How can a small protein grip a surface where oily side chains lie among acids and bases? It has to cover the former without leaving the latter stripped of water and unpaired. That was the problem posed to a 65-residue, two-helix minibinder by a polymerase beta nucleotidyltransferase domain-containing protein.

Target: MELNPKLSKIIETIKSHPKVIAIYLFGSHAKGNATPLSDIDIAVIMENPTPESEADIGSLSSPEIDVVLFHRLPLHIKHEVFKYGRELFVRDEEKLAEIKFRVMREYLDTSRMYKRISSEVLG

Starting binder: LRRLERELDRLRRRLPRLFRQLLASSREEALRLFNEYQRTSVRQIALFHRIKRLKRAMRRAGIIR

Folding the sequences together gives this model.
């Protein structure tokens, strides 16, 4: 994975963008269940994205490497990125920690509500 | 493609609103709102994957970058 020249080049290009805070590998490759037909999933965490900066990052996708904007991911997928993902690059640890905390909190709030409803229906 | 992306963005904004309604709901409304929240969440995840597959196919065909 890390020895893929095409992936390495895309990561270096993403790192050069000033709004990028972190880059994560996620999906089947991060979970260790990738097949030869699996694409490589890259999540890019940005500070204060604009339509222009989003387009810049999104245009780096290829048929083999899917580059997605972290802030646009469903909450469940954001949770997966942090739970099973691999950090490929981190520029700002403090801002990343804030984002991780917010996602964790949102995810736990939904889990608590799910348990409340299950208890009320069954009980 | 653009229509699907607008729908995904709409669902992303709707889910927090549904969750807040669920937190404030009476016992009688909780099951209905919970089912709606679940359906919306499942749809969001499915649409995310559908868009991802469509974009991959379009890139392979040279239709988009």
């Amino acid at each position: 994975m890390e020895l893929n020249p095409k992936l390495s080049k895309i990561i270096e290009t993403i790192k050069s963008h000033p709004k990028v805070i972190a880059i994560y590998l996620f999906g089947s490759h991060a979970k260790g269940n990738a097949t030869p037909l699996s694409d490589i999933d890259i999540a890019v965490i940005m500070e204060n994205p604009t339509p222009e900066s989003e387009a810049d990052i999104g245009s780096l996708s290829s048929p083999e490497i899917d580059v997605v904007l972290f802030h646009r991911l469903p909450l469940h997928i954001k949770h997966e990125v942090f739970k099973y993902g691999r950090e490929l690059f981190v520029r700002d640890e403090e801002k990343l920690a804030e984002i991780k905390f917010r996602v964790m909190r949102e995810y736990l709030d939904t889990s608590r509500m799910y348990k409340r409803i299950s208890s009320e229906v069954l009980g | 493609l653009r229509r699907l992306e607008r729908e995904l963005d709409r669902l992303r904004r709707r889910l927090p609103r549904l969750f807040r309604q669920l937190l404030a709901s009476s016992r009688e409304e909780a099951l209905r709102l919970f089912n709606e929240y679940q359906r919306t969440s499942v749809r969001q995840i499915a649409l995310f994957h559908r868009i991802k597959r469509l974009k991959r196919a379009m890139r392979r065909a040279g239709i988009i970058r």

The structures and the effect of each sequence change were inferred by computation, not measured. Each mutant was built on, and compared with, the best design so far, called the baseline.

## Arg59Ile

On the binder's second helix, Arg59 hydrogen-bonded to target Ser61, touched Ser62 and formed a salt bridge with Asp66. With isoleucine there, predicted affinity was compromised, and arginine stayed. The mutant could not be placed reliably, but losing the charge pair was a plausible cause.

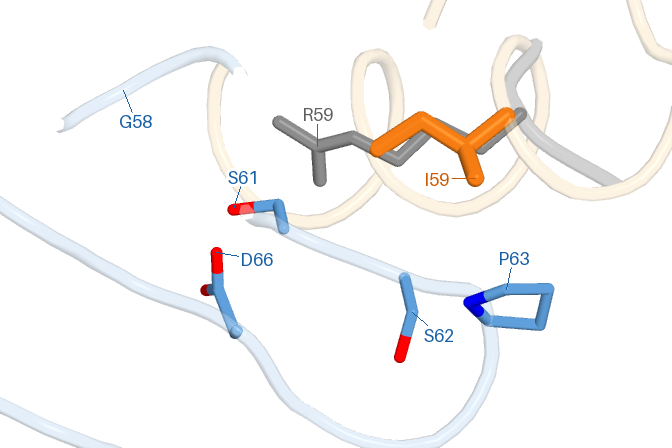
Binder Arg59Ile near target Ser61, Ser62 and Asp66, with the old side chain gray, the new orange and the target's residues blue. The close-ups each come from a single predicted structure, whose polar contacts are dashed; a bond that most other predictions lack is treated as absent in the text.

## Gln44Val

Earlier in that helix, Gln44 rested against target Pro74. Carrying valine instead, the binder was predicted to bind far less readily, so the baseline stood. No dependable arrangement emerged; perhaps valine's short, branched side chain fitted poorly.

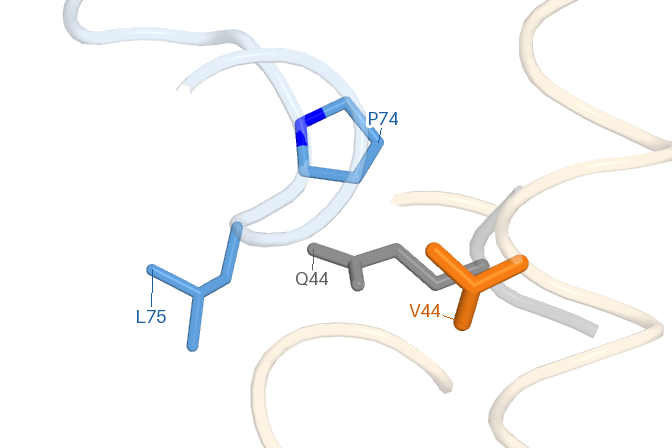
Binder Gln44Val beside target Pro74 and Leu75.

## Phe48Leu

One turn along, Phe48 covered target Leu73, Pro74 and Ile77. Leucine was expected to render the binder far less potent, and was dropped. Its binding geometry remained uncertain, but a smaller side chain probably could not span this hydrophobic patch.

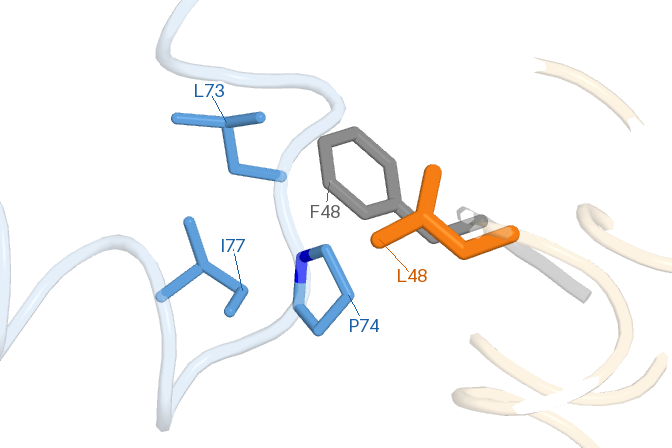
Binder Phe48Leu, laid onto the earlier pose, with target Leu73, Pro74 and Ile77.

## Lys52Arg and Arg65Gln

The second helix's Lys52 paired with target Asp41 and Asp66, while the binder's terminal Arg65 grazed target Ser59 and Ser61. The Lys52Arg, Arg65Gln form performed better in prediction and became the baseline.

Arg52 kept both salt bridges and Gln65 stayed peripheral, while binder Arg56 lost a hydrogen bond to the target's Leu37 backbone. Arginine's broad charged group may have suited the two acids, although neither substitution was tested alone.

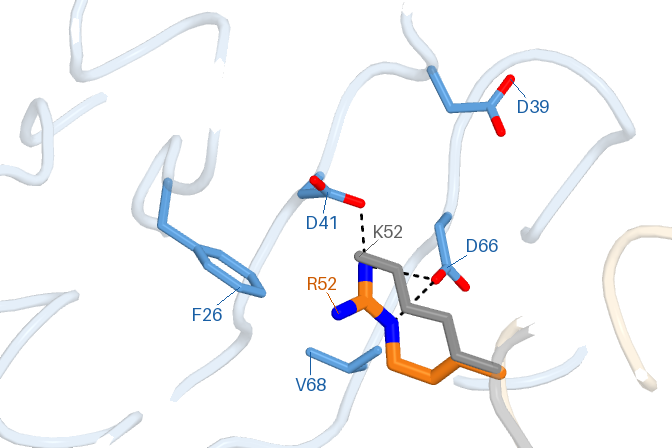
Binder Lys52Arg among target Asp39, Asp41, Asp66 and Val68.

## Leu22Met

On the binder's first helix, Leu22 lay against target Met113 and Ile117. For predicted binding, methionine was harmful, and leucine remained. Met22 reached only Met113, and a new contact between binder Arg27 and target Glu120 apparently did not compensate.

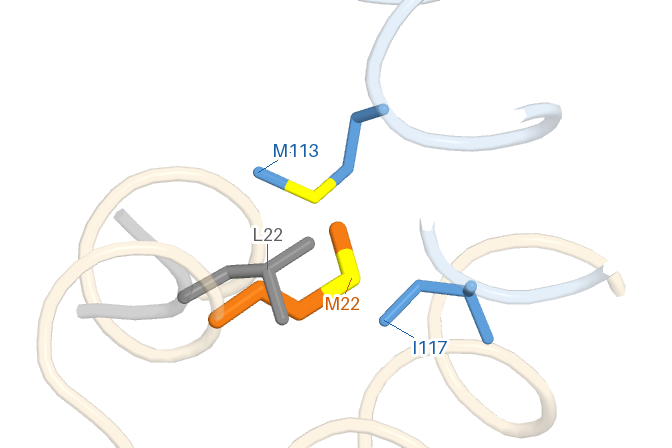
Binder Leu22Met facing target Met113 and Ile117.

## Leu8Tyr

Leu8, early in the first helix, had no consistent partner on the target. Introduced into the baseline, tyrosine produced a predicted gain in binding and was kept. It hydrogen-bonded to the backbone of target Arg72 and leaned on Pro74, suggesting that its ring and hydroxyl closed a gap leucine could not.

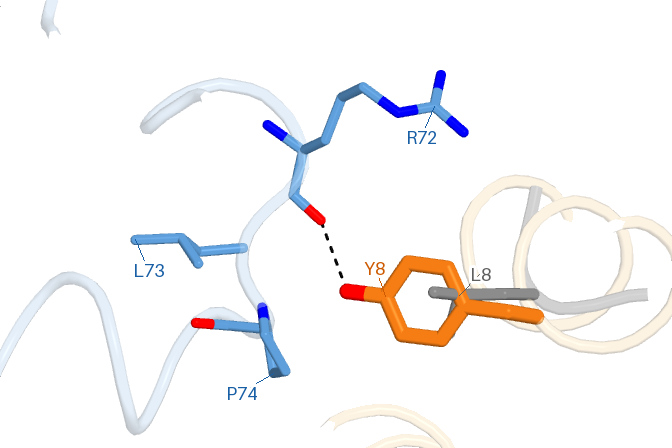
Binder Leu8Tyr near target Arg72, Leu73 and Pro74.

## Leu22Ile

In this baseline, binder Leu22 touched target Met113. With isoleucine, computed affinity fell, and the mutant was set aside. Ile22 still met Met113, as binder Phe34 now did too, so the contacts did not explain the loss.

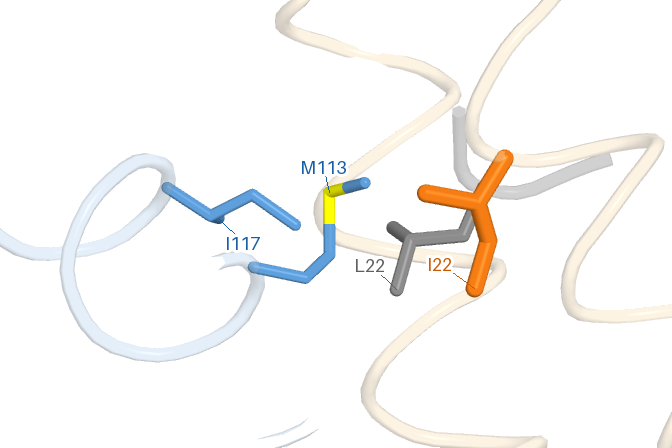
Binder Leu22Ile beside target Met113 and Ile117.

## Phe19Asn and Ile45Ser

The first helix's Phe19 lay across target Asp109, Thr110 and Met113, and the second helix's Ile45 touched target Pro74. Given asparagine and serine respectively, the binder was predicted to bind far less readily, and neither was kept.

Asn19 found no lasting contact, Ser45 only brushed target His76, and binder Gln38 left target Tyr114. Removing hydrophobic bulk from two patches probably hurt, in unknown shares.

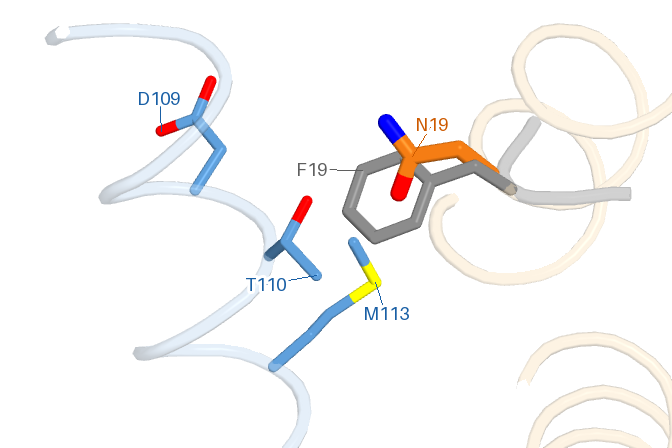
Binder Phe19Asn opposite target Asp109, Thr110 and Met113.

## Gln44Tyr

Binder Gln44 now shared target Pro74 with binder Tyr8. Tyrosine at 44 was expected to make the binder much less potent, so glutamine stayed. Tyr44 touched Pro74 and hydrogen-bonded to the target's Arg72 backbone, but Tyr8 lost its Pro74 contact. The two rings may have competed for space.

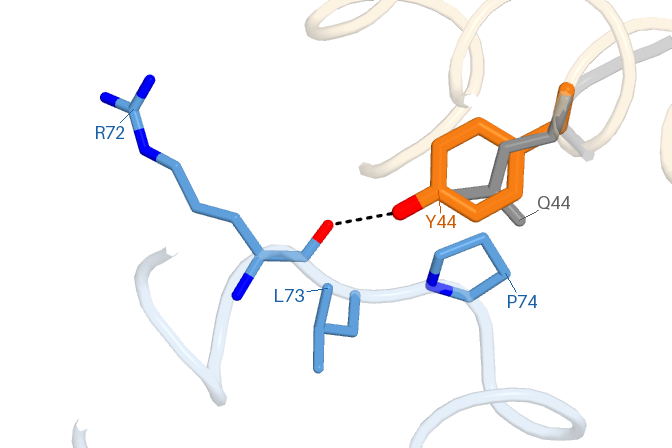
Binder Gln44Tyr alongside target Arg72, Leu73 and Pro74.

## Arg12Ile and Leu22Ile

On the first helix, Arg12 pressed against target Arg72 despite their like charges, and Leu22 touched target Met113. The double isoleucine form performed worse than the baseline in prediction and was dropped. Both contacts survived, and binder Phe34 again reached Met113. Any relief of repulsion apparently failed to offset Leu22Ile, already unfavorable alone.

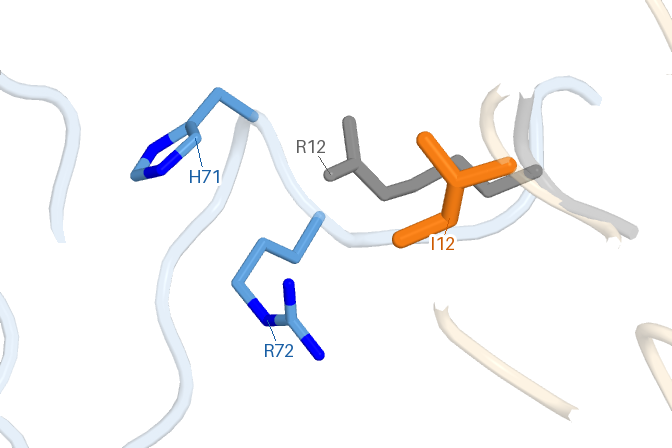
Binder Arg12Ile near target His71 and Arg72.

## Asp9Gln and Gln44Met

The first helix's Asp9 formed a salt bridge with target Arg72, while binder Gln44 sat on target Pro74. For predicted binding, Asp9Gln with Gln44Met was very harmful, and the baseline held. The complex could not be modelled with confidence. Losing the acid may have mattered, though position 44 had already proved sensitive.

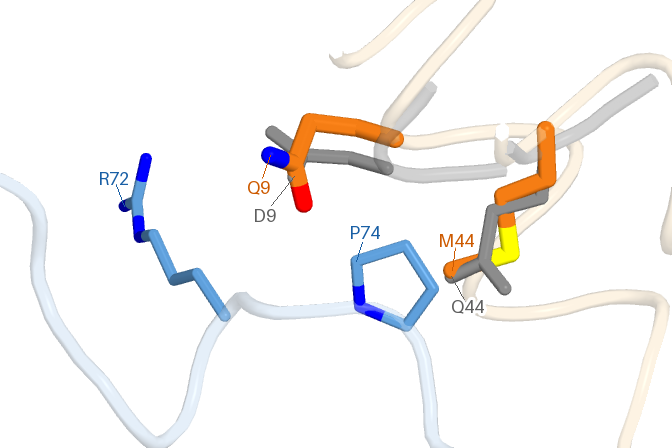
Binder Gln44Met and Asp9Gln with target Arg72 and Pro74.

## Phe19Pro and Leu22Lys

Binder Phe19 and Leu22 both touched target Met113, with the ring also covering Asp109 and Thr110. Introduced together, Phe19Pro and Leu22Lys produced a predicted loss in binding and were discarded.

Neither new residue held a contact. Binder Gln21 picked up target Met113 and Ile117, while binder Leu23, Leu31 and Gln38 lost packing. Proline, which lacks a backbone hydrogen-bond donor, may have distorted the helix.

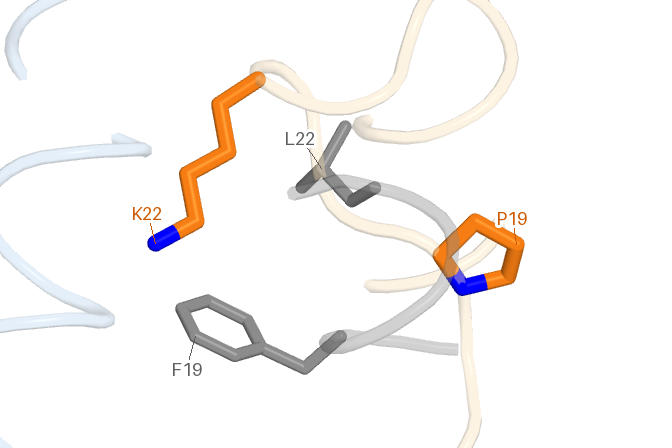
Binder Phe19Pro and Leu22Lys, with the old binder laid onto the new pose and no target residue close enough to draw.

## Arg60Asn

Late in the second helix, Arg60 paired with target Asp39 and lay against Pro63, hydrogen-bonding to its backbone. Predicted affinity for the asparagine mutant was compromised, so arginine remained. Asn60 merely skimmed Pro63, presumably lacking the reach and charge to do more.

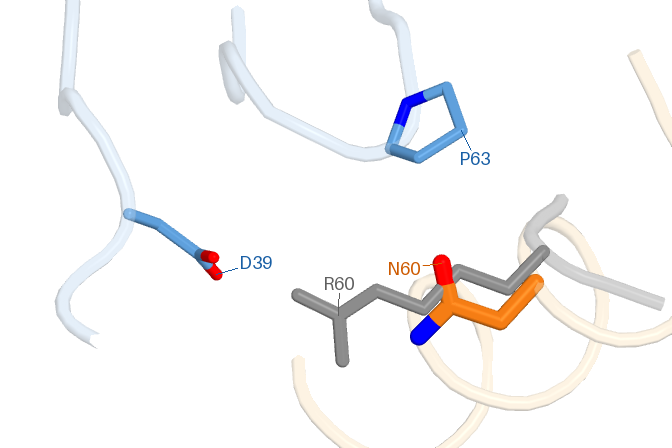
Binder Arg60Asn near target Asp39 and Pro63.

## Tyr8Leu and Gln65Ser

Binder Tyr8 engaged the target's Arg72 backbone and Pro74, whereas binder Gln65 hardly reached target Ser61. Bearing leucine and serine respectively, the binder was predicted to bind less readily, and the baseline stood.

Leu8 lost both contacts, Ser65 stayed marginal, and binder Gln38 slipped off target Tyr114. Given the earlier single substitution at position 8, losing tyrosine was the likelier cause.

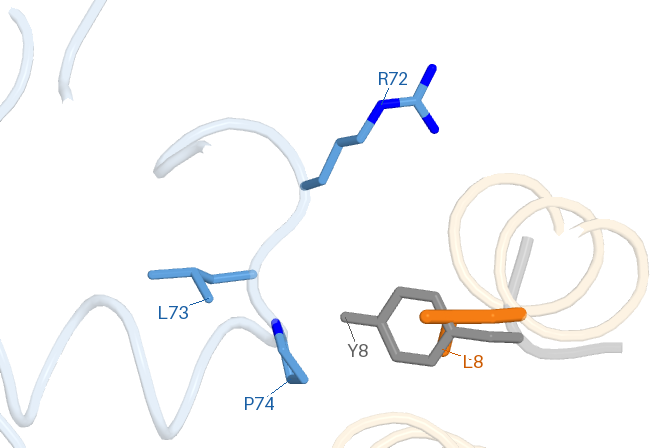
Binder Tyr8Leu beside target Arg72, Leu73 and Pro74.

## Arg12Glu and Arg27Gly

Binder Arg12 still crowded target Arg72, and Arg27, in the binder's connecting loop, had no regular partner. Arg12Glu with Arg27Gly was expected to render the binder more potent, and both entered the baseline.

Glu12 formed a salt bridge with Arg72 and Gly27 grazed target Val121, although binder Gln38 lost target Tyr114. Turning repulsion into attraction was a plausible explanation, but glycine's flexibility could also have contributed.

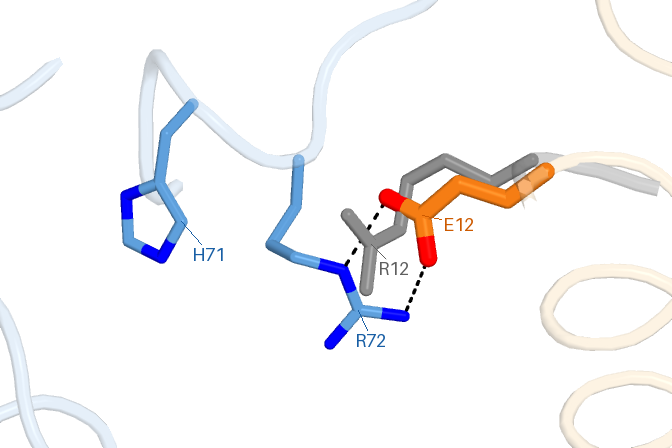
Binder Arg12Glu facing target His71 and Arg72.

## Tyr8Ala

Binder Tyr8 continued to link the target's Arg72 backbone and Pro74. Against the target, the alanine form was predicted to perform worse, and tyrosine was retained. Ala8 made no persistent contact, probably because, like leucine, it fell short.

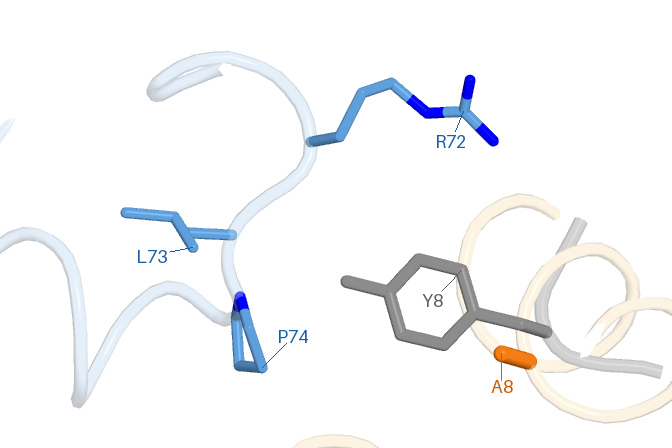
Binder Tyr8Ala near target Arg72, Leu73 and Pro74.

## Leu22Val and Leu23Lys

Near the first helix's end, Leu22 touched target Met113 and Ile117, and neighboring Leu23 shared Met113. Introduced into the baseline, Leu22Val and Leu23Lys produced a predicted gain in binding and were kept.

Both still touched Met113, while the backbones of binder Val22 and Gly27 gained hydrogen bonds to target Arg116 and Glu120 respectively. The helix end and loop may have settled closer, though neither substitution could be credited alone.

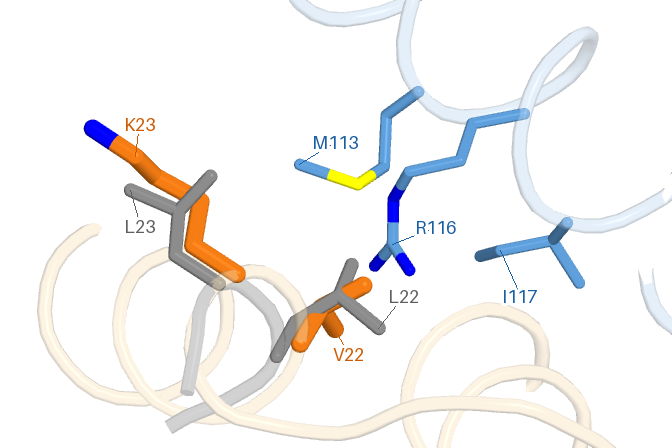
Binder Leu22Val and Leu23Lys with target Met113, Arg116 and Ile117.

## What the predictions favored

That mutant was the best overall, ranking far above the start with a confidently predicted interface. It carried Leu8Tyr, Arg12Glu, Leu22Val, Leu23Lys, Arg27Gly, Lys52Arg and Arg65Gln.

Final binder: LRRLEREYDRLERRLPRLFRQVKASSGEEALRLFNEYQRTSVRQIALFHRIRRLKRAMRRAGIIQ

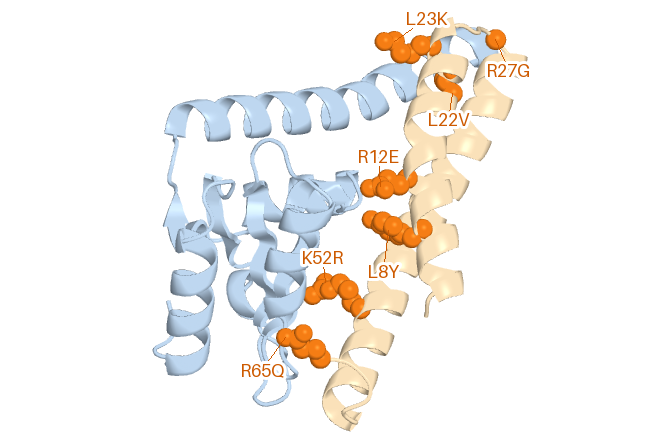
The final complex, with the target pale blue, the binder pale orange and side chains differing from the start as orange spheres.

Around target Pro74, the predictions favored a close-fitting group of binder residues: aromatic Phe48, hydrophobic Ile45, Gln44, and Tyr8 reaching the nearby backbone. Along the target helix bearing Met113 and Ile117, they favored hydrophobic cover, supplied by binder Phe19 and the untested Leu31 and Phe34. Beside these, Val22 with Lys23 was preferred as a pair.

They also favored complementary charges: binder arginines at 52, 59 and 60 facing target Asp39, Asp41 and Asp66, and binder acids at 9 and 12 facing target Arg72. The evidence for positions 9, 12, 19, 45 and 52 came only from double mutants.

The binder changes to avoid were shrinking the rings at 8 or 48, neutralizing 59 or 60, placing valine or a bulky hydrophobic residue at 44, and swapping Leu22 for methionine or isoleucine. Small polar residues at 19 and 45, and proline within the first helix, also appeared only in designs predicted to bind less well.